# An antibody Fv against a phage head-tail adapter protein

Let's begin with the surface that our antibody covers on the phage head-tail adapter protein. It spans strands, loops and a short stretch of helix, mixing aromatic side chains with acidic and basic ones.

Here is the target: MINAGDYNKKISIYQIEEKEDNDGFIAKKKVIVLEAFSKIKTTKGYTLIANGSDFEKAYTNFTIRYSKKVEEAYYNSDRNVYVEYKDKIYTIEYLNNIDEANIELEMQCKRVTK

And here is the starting Fv: VH: QVQLQESGPGLVKPSETLSLTCTVSGFSIWFDSSHWVRQAPGKGLEWLGVIDIEGDTNYNTPFTSRLTISVDTSKNQFSLKLSSVTAADTAVYYCARGNNRKLSHWGQGTLVTVSS VL: EIVLTQSPDFQSVTPKEKVTITCRASQSVGRRFHWYQQKPDQSPKLLIKHISILSSGIPSRFSGSGSGTDFTLTINSLEAEDAATYYCQQGLDLPLTFGQGTKLEIK

Predicted starting complex, target first:
């Protein structure tokens, strides 16, 4: 069951498009897939690594209401899908349509620091 | 148009280090994961490892002690070093790139023979 | 590690016939399942991504289906240029793994 009040963190979901311009140079353009409100949960990665977990880095989970646009961007594109929250940027590692129910999308994301 | 090209010596002596470089054109390797895959003559595909956009690596279990994958973002290149090679390391080596753990772009491959 | 087992290992087929190649995973891989085509003396090429989505430039005679652990590659009307080895690949967990390959030859 979804509680609308739990979705209160604004995020931007986007891709980067690269095109050759008229002069032969590669141009990069941010292309918005969806701006949405999200639930956010973070897991501290050092504890996971210390326990010998399969996870070597912390994940930040963004959960949004189901969006076909986000699902299609993740599955149909050969490019990473990014999430921006405030000034922090993440890549989507895993997309989970919870129970395949088309109600919520859970995005397991890695922080981009470089 | 994305293109990948492997380069390096085609012949390596046993016990030495196999060293290959992949040059990527068309896109920056900073935005996708970079992989190495090999194929022994007459055999199937074997995934060796990956370096992601943060510089973090993951290596296939048999290679964890011998394999190093690195990136040079200024040259749009990533590299493979495999130490202590034997004849069993003779293969065609492919660099590949992609996201979401699928390999959408491949180099043409380079044969590396391990022989005295 | 997730093991992928293809069937058959080898198939000799008549042009214009329908070809079916199967791949079984040792555990569910969701939609992180892909097919590659490798023609003789060439590098592999991404053929079908995410079970059923054709990669750019792939002819419509190719299709993919399946779910969970059981997946199928179908070539609807085989052409001579389809003689190749086909590999399945899972992208759910590292290490990435491939099936052993299915070699298709044209009669």
């Amino acid at each position: 069951m979804i509680n609308a009040g739990d979705y209160n963190k604004k995020i931007s979901i986007y891709q980067i498009e690269e095109k050759e311009d008229n002069d032969g140079f590669i141009a990069k353009k941010k292309v918005i897939v969806l701006e949405a409100f999200s639930k956010i949960k973070t897991t501290k990665g050092y504890t996971l690594i210390a326990n010998g977990s399969d996870f070597e880095k912390a994940y930040t989970n963004f959960t949004i209401r189901y969006s076909k646009k986000v699902e299609e961007a993740y599955y149909n594109s050969d490019r990473n899908v990014y999430v921006e929250y405030k000034d922090k940027i993440y890549t989507i590692e895993y997309l989970n349509n919870i129970d395949e129910a088309n109600i919520e999308l859970e995005m397991q994301c890695k922080r981009v620091t470089k | 148009q994305v293109q990948l090209q492997e380069s390096g010596p085609g012949l390596v002596k046993p016990s030495e280090t196999l060293s290959l470089t992949c040059t990527v054109s068309g896109f920056s390797i900073w935005f996708d994961s970079s992989h190495w895959v090999r194929q022994a003559p007459g055999k199937g595909l074997e995934w060796l490892g990956v370096i992601d956009i943060e510089g973090d690596t993951n290596y296939n279990t048999p290679f964890t002690s011998r394999l190093t994958i690195s990136v040079d973002t200024s040259k749009n290149q990533f590299s493979l070093k495999l130490s202590s090679v034997t004849a069993a390391d003779t293969a065609v080596y492919y660099c590949a790139r992609g996201n979401n753990r699928k390999l959408s772009h491949w180099g043409q491959g380079t044969l590396v023979t391990v022989s005295s | 590690e997730i093991v992928l087992t293809q069937s058959p290992d080898f198939q000799s087929v008549t042009p214009k016939e329908k070809v079916t190649i199967t791949c079984r995973a040792s555990q569910s891989v969701g939609r992180r399942f892909h097919w590659y085509q490798q023609k003789p003396d060439q590098s592999p090429k991404l053929l079908i991504k995410h079970i059923s989505i054709l990669s750019s430039g792939i002819p419509s005679r190719f299709s993919g289906s399946g779910s969970g652990t059981d997946f199928t590659l179908t070539i609807n009307s085989l052409e001579a240029e389809d003689a190749a080895t086909y590999y399945c690949q899972q992208g759910l967990d590292l290490p990435l793994t491939f099936g052993q390959g299915t070699k298709l030859e044209i009669k």

Binder residues carry the label VH or VL, and unlabelled residues belong to the target. Numbering is sequential along each chain. All the structures and binding outcomes are computed predictions, and none is measured. At each step we compare a variant with the baseline, the best design so far.

## 1. VH Asn99Glu

In CDR-H3, VH Asn99 rests against the target's Asp78, Arg79 and Asn80, hydrogen bonding to the backbone of Asp78 and Arg79. The predicted change in binding with glutamate is a large decrease, so we keep the starting design.

The variant cannot be placed reliably, which leaves its contacts unknown. Plausibly, glutamate fails to replace the amide as a hydrogen bond donor and is repelled by Asp78.

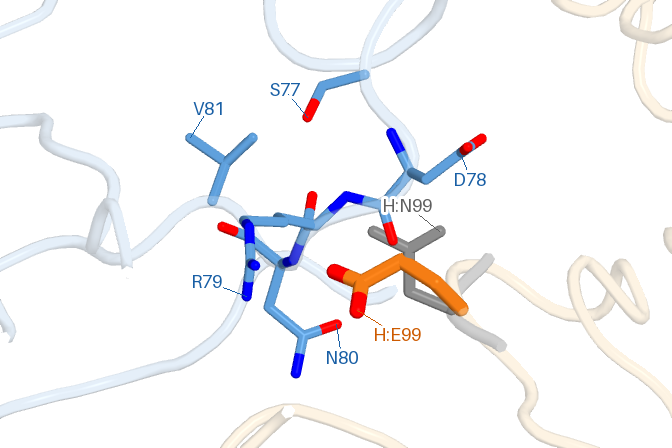
VH Asn99Glu is laid onto the earlier pose, with the old side chain gray, the new one orange, and target residues Ser77 to Val81 blue. The close-ups each come from a single predicted structure, whose polar contacts are dashed; the discussion ignores those that don't recur across predictions.

## 2. VH Phe31Leu/Glu54Ser

VH Phe31, in CDR-H1, lies against Ile16 and Lys28, while VH Glu54, in CDR-H2, touches Val112 and hydrogen bonds with Thr113 and Lys114. At a glance, the prediction is that this pair helps binding greatly, and it becomes our baseline.

The leucine meets Ile16 and Glu18, the serine holds the Thr113 backbone, and VH Ser28 gains a hydrogen bond to Glu18. Smaller side chains may settle in more easily, although we cannot credit either substitution alone.

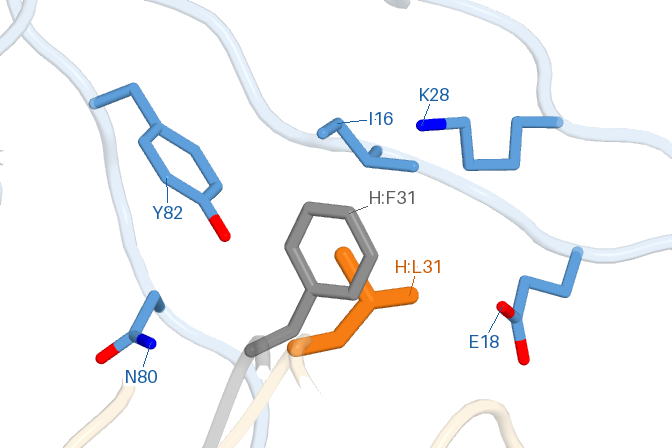
VH Phe31Leu is shown among target residues Ile16, Glu18, Lys28, Asn80 and Tyr82.

## 3. VH Ile53Leu/VL Leu92Phe

VH Ile53 contacts Val112, and VL Leu92, in CDR-L3, contacts Ile49. When we evaluate these substitutions, they hurt predicted binding, and the baseline stands.

The new leucine only grazes its neighbours, and the phenylalanine finds no lasting partner. Lost hydrophobic packing at either site could account for the drop.

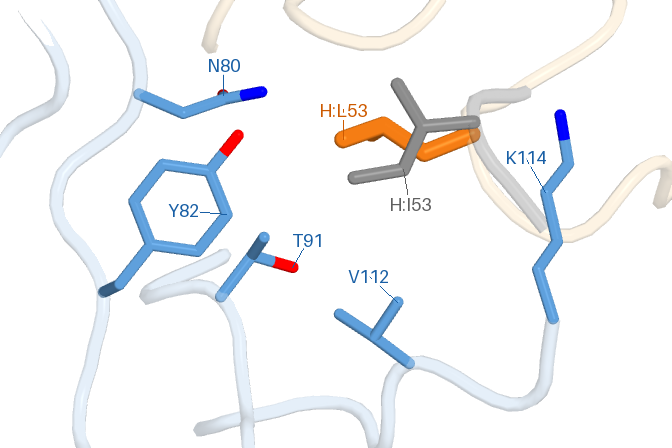
VH Ile53Leu appears with target residues Asn80, Tyr82, Thr91, Val112 and Lys114.

## 4. VH Asp32Arg

Now we reverse a charge in CDR-H1, where VH Asp32 merely brushes Asp78, Arg79 and Asn80. Our model estimates that binding is about unchanged, so the aspartate stays.

Arginine hydrogen bonds to the Asp78 backbone. Meanwhile, Glu18 gains packing from VH Phe27 but loses a hydrogen bond from VH Ser28, so the changes may simply cancel.

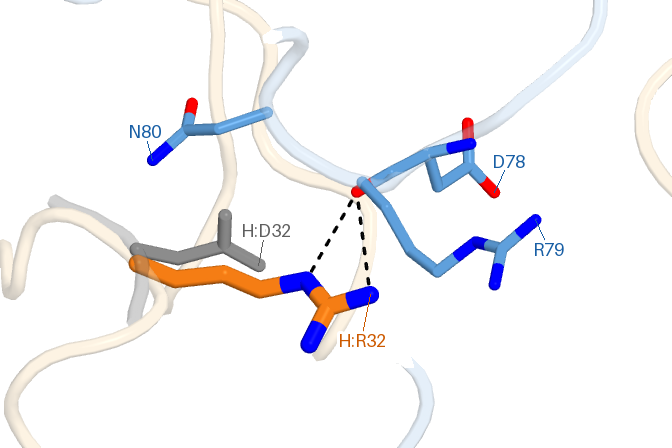
VH Asp32Arg is drawn beside target residues Asp78, Arg79 and Asn80.

## 5. VH Ser104Asp

VH Ser104, in CDR-H3, sits against Asp78. The modelled affinity of the aspartate variant comes out far behind the baseline, and we set it aside.

The new carboxylate lies close to that of Asp78, which also loses its packing with VH Asn99. Repulsion between like charges is the likely cause, echoing step 1.

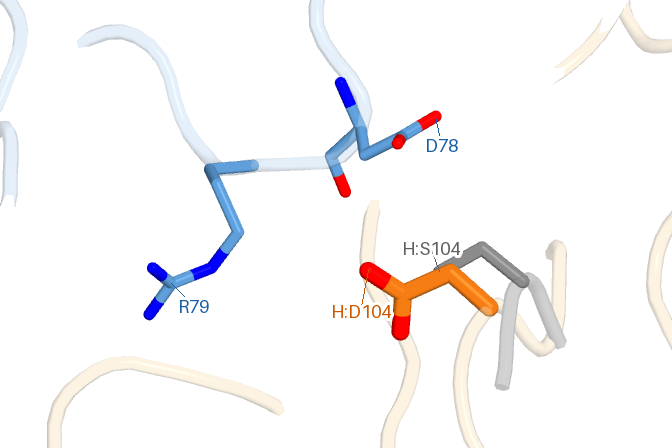
VH Ser104Asp is shown with target residues Asp78 and Arg79.

## 6. VH Ser28Asn/Ser54Thr

VH Ser28 hydrogen bonds to Glu18 through backbone and side chain, and VH Ser54 bonds to the Thr113 backbone. The computed effect of the pair is a decrease in binding, so both serines remain.

The asparagine hardly reaches Glu18, and the threonine leans on Lys110 instead of bonding to Thr113. Hydrogen bonds need precise geometry, which either of these modest changes may upset.

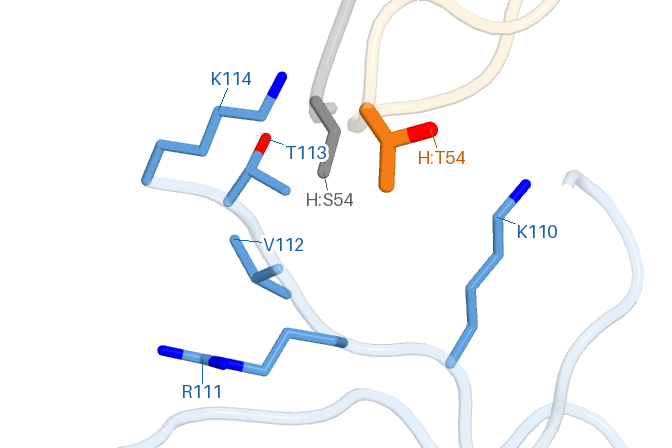
VH Ser54Thr appears alongside target residues Lys110 to Lys114.

## 7. VL Ile53Phe

Over in CDR-L2, VL Ile53 lies against Tyr75 on the target's helix. A quick look at the prediction suggests that phenylalanine hurts binding, and we keep the isoleucine.

The ring still touches Tyr75, while VH Asn99 loses its packing against Asp78. Extra bulk might nudge the interface, but the contacts offer no clear explanation.

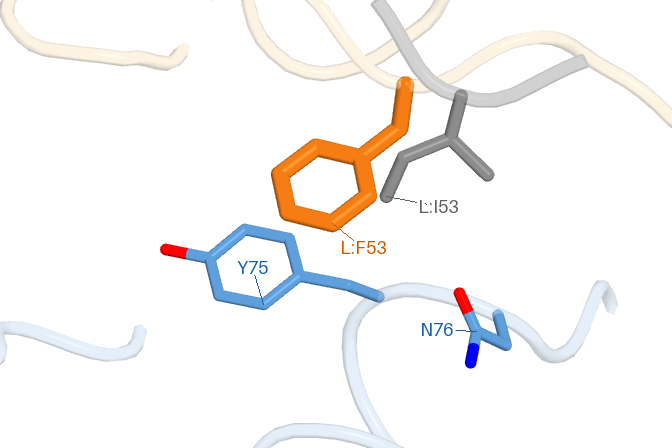
VL Ile53Phe is drawn with target residues Tyr75 and Asn76.

## 8. VH Leu31Gln/VL Arg31Leu

VH Leu31 nestles against Ile16 and Glu18, and VL Arg31, in CDR-L1, against Tyr75. Evaluated together, the substitutions badly hurt predicted binding, and neither is kept.

The glutamine hydrogen bonds to Glu18 but gives up Ile16, while the VL leucine still meets Tyr75. Despite new contacts elsewhere, hydrogen bonds from VH Ser28 to Glu18 and from VL Arg32 to the Glu93 backbone disappear. A polar amide may suit Ile16 poorly, though the VL change could also contribute.

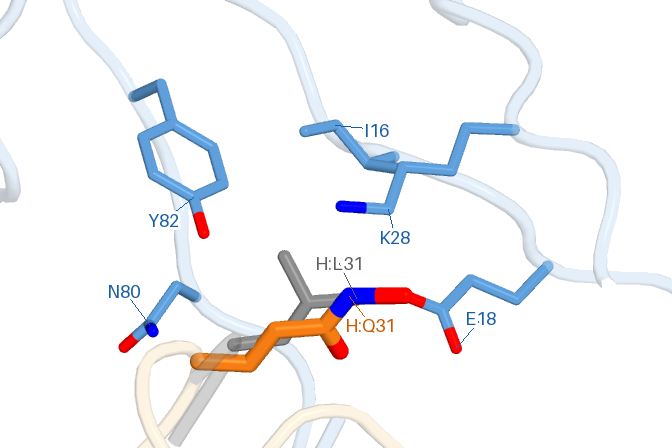
VH Leu31Gln is shown among target residues Ile16, Glu18, Lys28, Asn80 and Tyr82.

## 9. VH Asn100Trp

Back in CDR-H3, VH Asn100 touches Tyr74. Our model estimates that tryptophan diminishes binding, so the baseline holds.

The indole lies against Glu93, and the pose shifts. CDR-H1 picks up contacts, but VH Asn99 loses its hold on Asp78 and Arg79, which suggests that the ring is too large for the earlier arrangement.

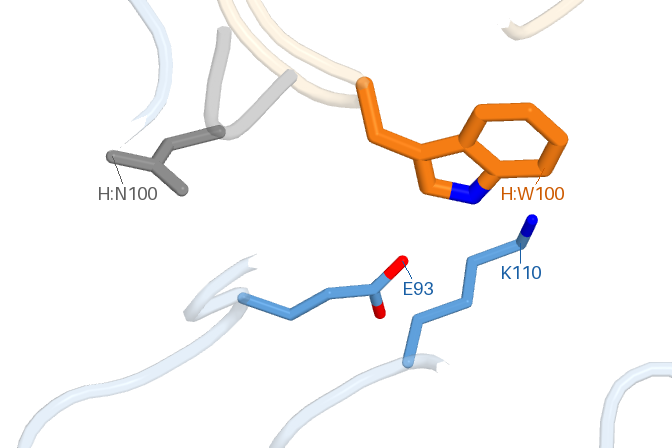
VH Asn100Trp appears with target residues Glu93 and Lys110, the old binder laid onto the new pose.

## 10. VH Trp30Asp

VH Trp30, in CDR-H1, rests on Lys28. Set against the baseline, the aspartate variant comes out ahead in predicted affinity, and we carry it forward.

Aspartate forms a salt bridge with Lys28, and VH Leu31 now touches that lysine too. This probably serves both parts of a lysine, with an acid for its charged tip and a hydrophobic neighbour for its stem.

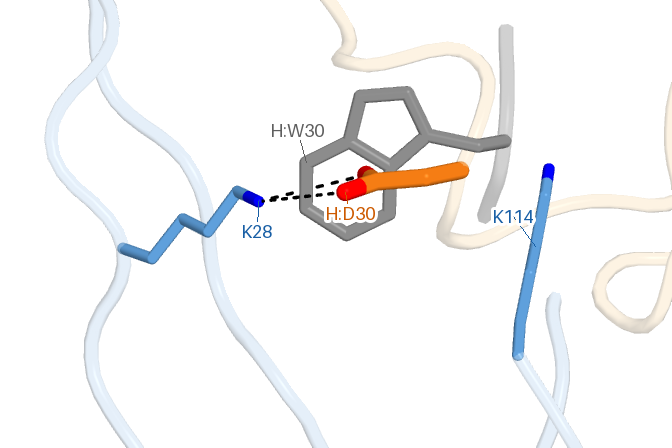
VH Trp30Asp is drawn with target residues Lys28 and Lys114.

## 11. VH Leu31Met/Ser33Tyr

VH Leu31 now contacts Ile16, Glu18 and Lys28, whereas VH Ser33 has no consistent partner. The expected change in binding is a decrease, and we adopt neither substitution.

The tyrosine hydrogen bonds to Thr91 and Glu93. Methionine, however, trades the leucine's packing partners for Tyr82, and VH Phe27 leaves Arg79. The added bonds apparently fail to repay the lost packing, though we cannot separate the two substitutions.

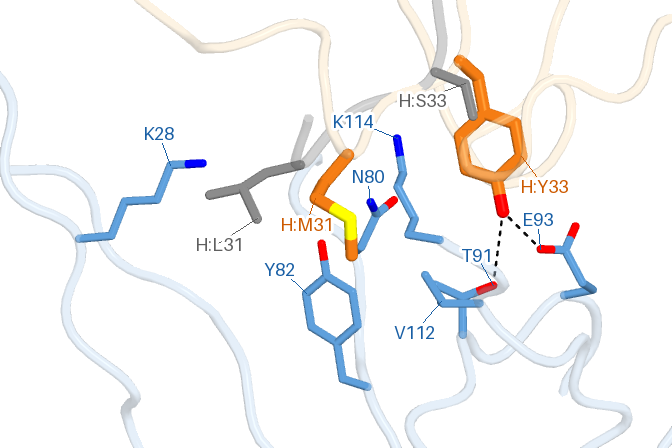
VH Leu31Met/Ser33Tyr is shown with target residues including Lys28, Asn80, Tyr82, Thr91 and Glu93.

## 12. VL Arg32Met

In CDR-L1, VL Arg32 lies against Tyr94. On a quick reading of the prediction, methionine seems to help binding, and it joins the baseline.

Methionine touches the same tyrosine, so the contacts alone don't explain the gain. Perhaps a neutral chain covers the ring without the cost of stripping water from a charge.

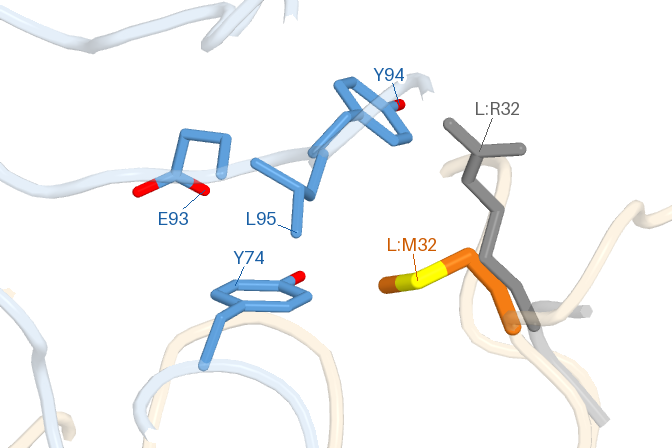
VL Arg32Met appears with target residues Tyr74, Glu93, Tyr94 and Leu95.

## 13. VH Asn100Val

In this baseline, VH Asn100 touches Phe55 and Glu93 and hydrogen bonds to the latter. On evaluation, valine does little to help or hurt predicted binding, so we retain asparagine.

Valine only skims Glu93, VH Val50 loses Phe55, and VH Ser104 loses its bond to the Asp78 backbone. Why these losses cost so little is unclear. Taken with step 9, the result suggests that size matters more here than polarity.

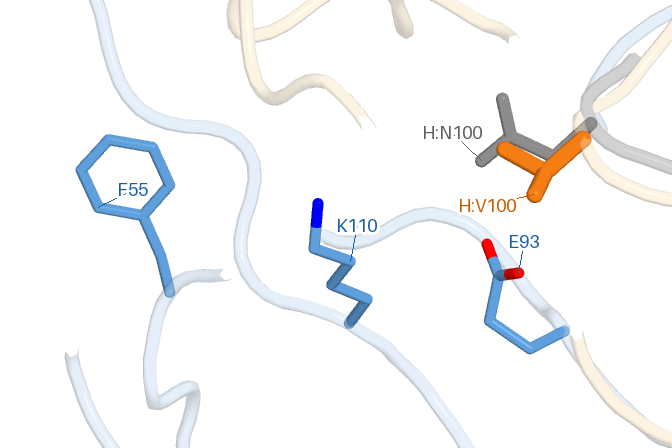
VH Asn100Val is drawn with target residues Phe55, Glu93 and Lys110.

## 14. VL His50Val

VL His50, in CDR-L2, is another neighbour of Tyr75. The model estimates that valine weakens binding, and the histidine stays.

Valine still reaches Tyr75 and VH Asn99 gains contacts, but VH Val50, VH Asn58 and VH Asn100 all part from Phe55. The cost may therefore arise indirectly, on the other chain.

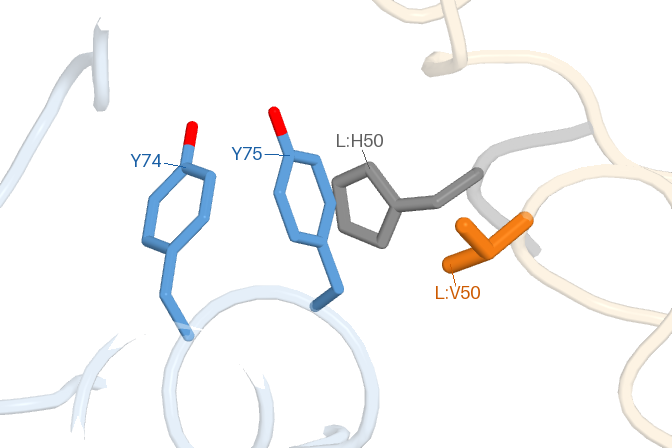
VL His50Val is shown beside target residues Tyr74 and Tyr75.

## 15. VH Asp52Tyr/VL Arg31Ser

VH Asp52, in CDR-H2, touches Phe55 and forms a salt bridge with Lys110, while VL Arg31 rests on Tyr75. This variant's computed affinity falls far behind, leaving the baseline unchanged.

The tyrosine lies against Lys110 without pairing with its charge, and the serine hydrogen bonds to Tyr75. Packing around Phe55 thins, and VH Ser54 loses its bond to Thr113. The missing salt bridge is a plausible cause, but neither substitution is tested alone.

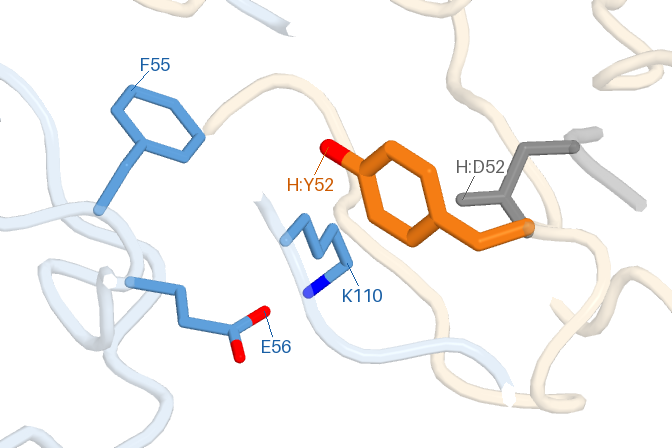
VH Asp52Tyr appears with target residues Phe55, Glu56 and Lys110.

## What this target wants from a binder

The best design in the series comes from step 12. It carries VH Trp30Asp/Phe31Leu/Glu54Ser and VL Arg32Met, and it ranks far above the start in predicted binding, with a confidently modelled interface.

Here is its sequence: VH: QVQLQESGPGLVKPSETLSLTCTVSGFSIDLDSSHWVRQAPGKGLEWLGVIDISGDTNYNTPFTSRLTISVDTSKNQFSLKLSSVTAADTAVYYCARGNNRKLSHWGQGTLVTVSS VL: EIVLTQSPDFQSVTPKEKVTITCRASQSVGRMFHWYQQKPDQSPKLLIKHISILSSGIPSRFSGSGSGTDFTLTINSLEAEDAATYYCQQGLDLPLTFGQGTKLEIK

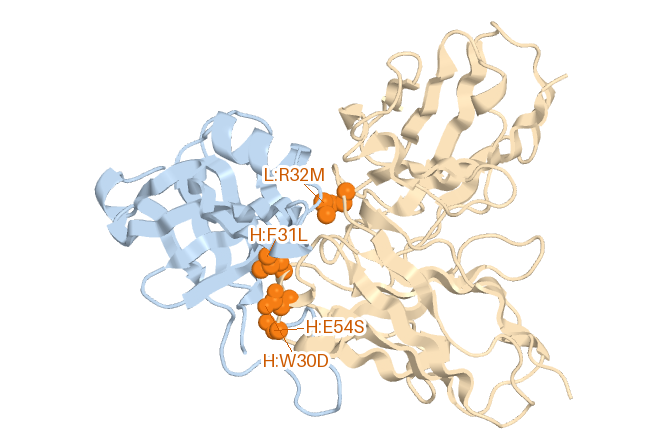
The whole complex shows the target in pale blue and the binder in pale orange, with side chains that differ from the start as orange spheres.

The predictions favor acids facing the target's lysines: VH Asp30 at Lys28, and VH Asp52 with VH Asp56 at Lys110. Of these, only VH Asp30 is isolated by a single substitution. Paired substitutions also point to leucine at VH 31 against Ile16, and to serines at VH 28 and VH 54 for hydrogen bonds to Glu18 and Thr113.

Around the target's aromatic rings, the predictions favor a neutral methionine at VL 32 on Tyr94, and VL His50 and VL Ile53 on Tyr75. Keeping CDR-H2 packed around Phe55 may help as well.

They disfavor acids at VH 99 and VH 104, near Asp78, where neutral asparagine and serine do far better. They also disfavor bulky rings at VL 53 and at VH 100, where a compact asparagine or valine serves about equally well.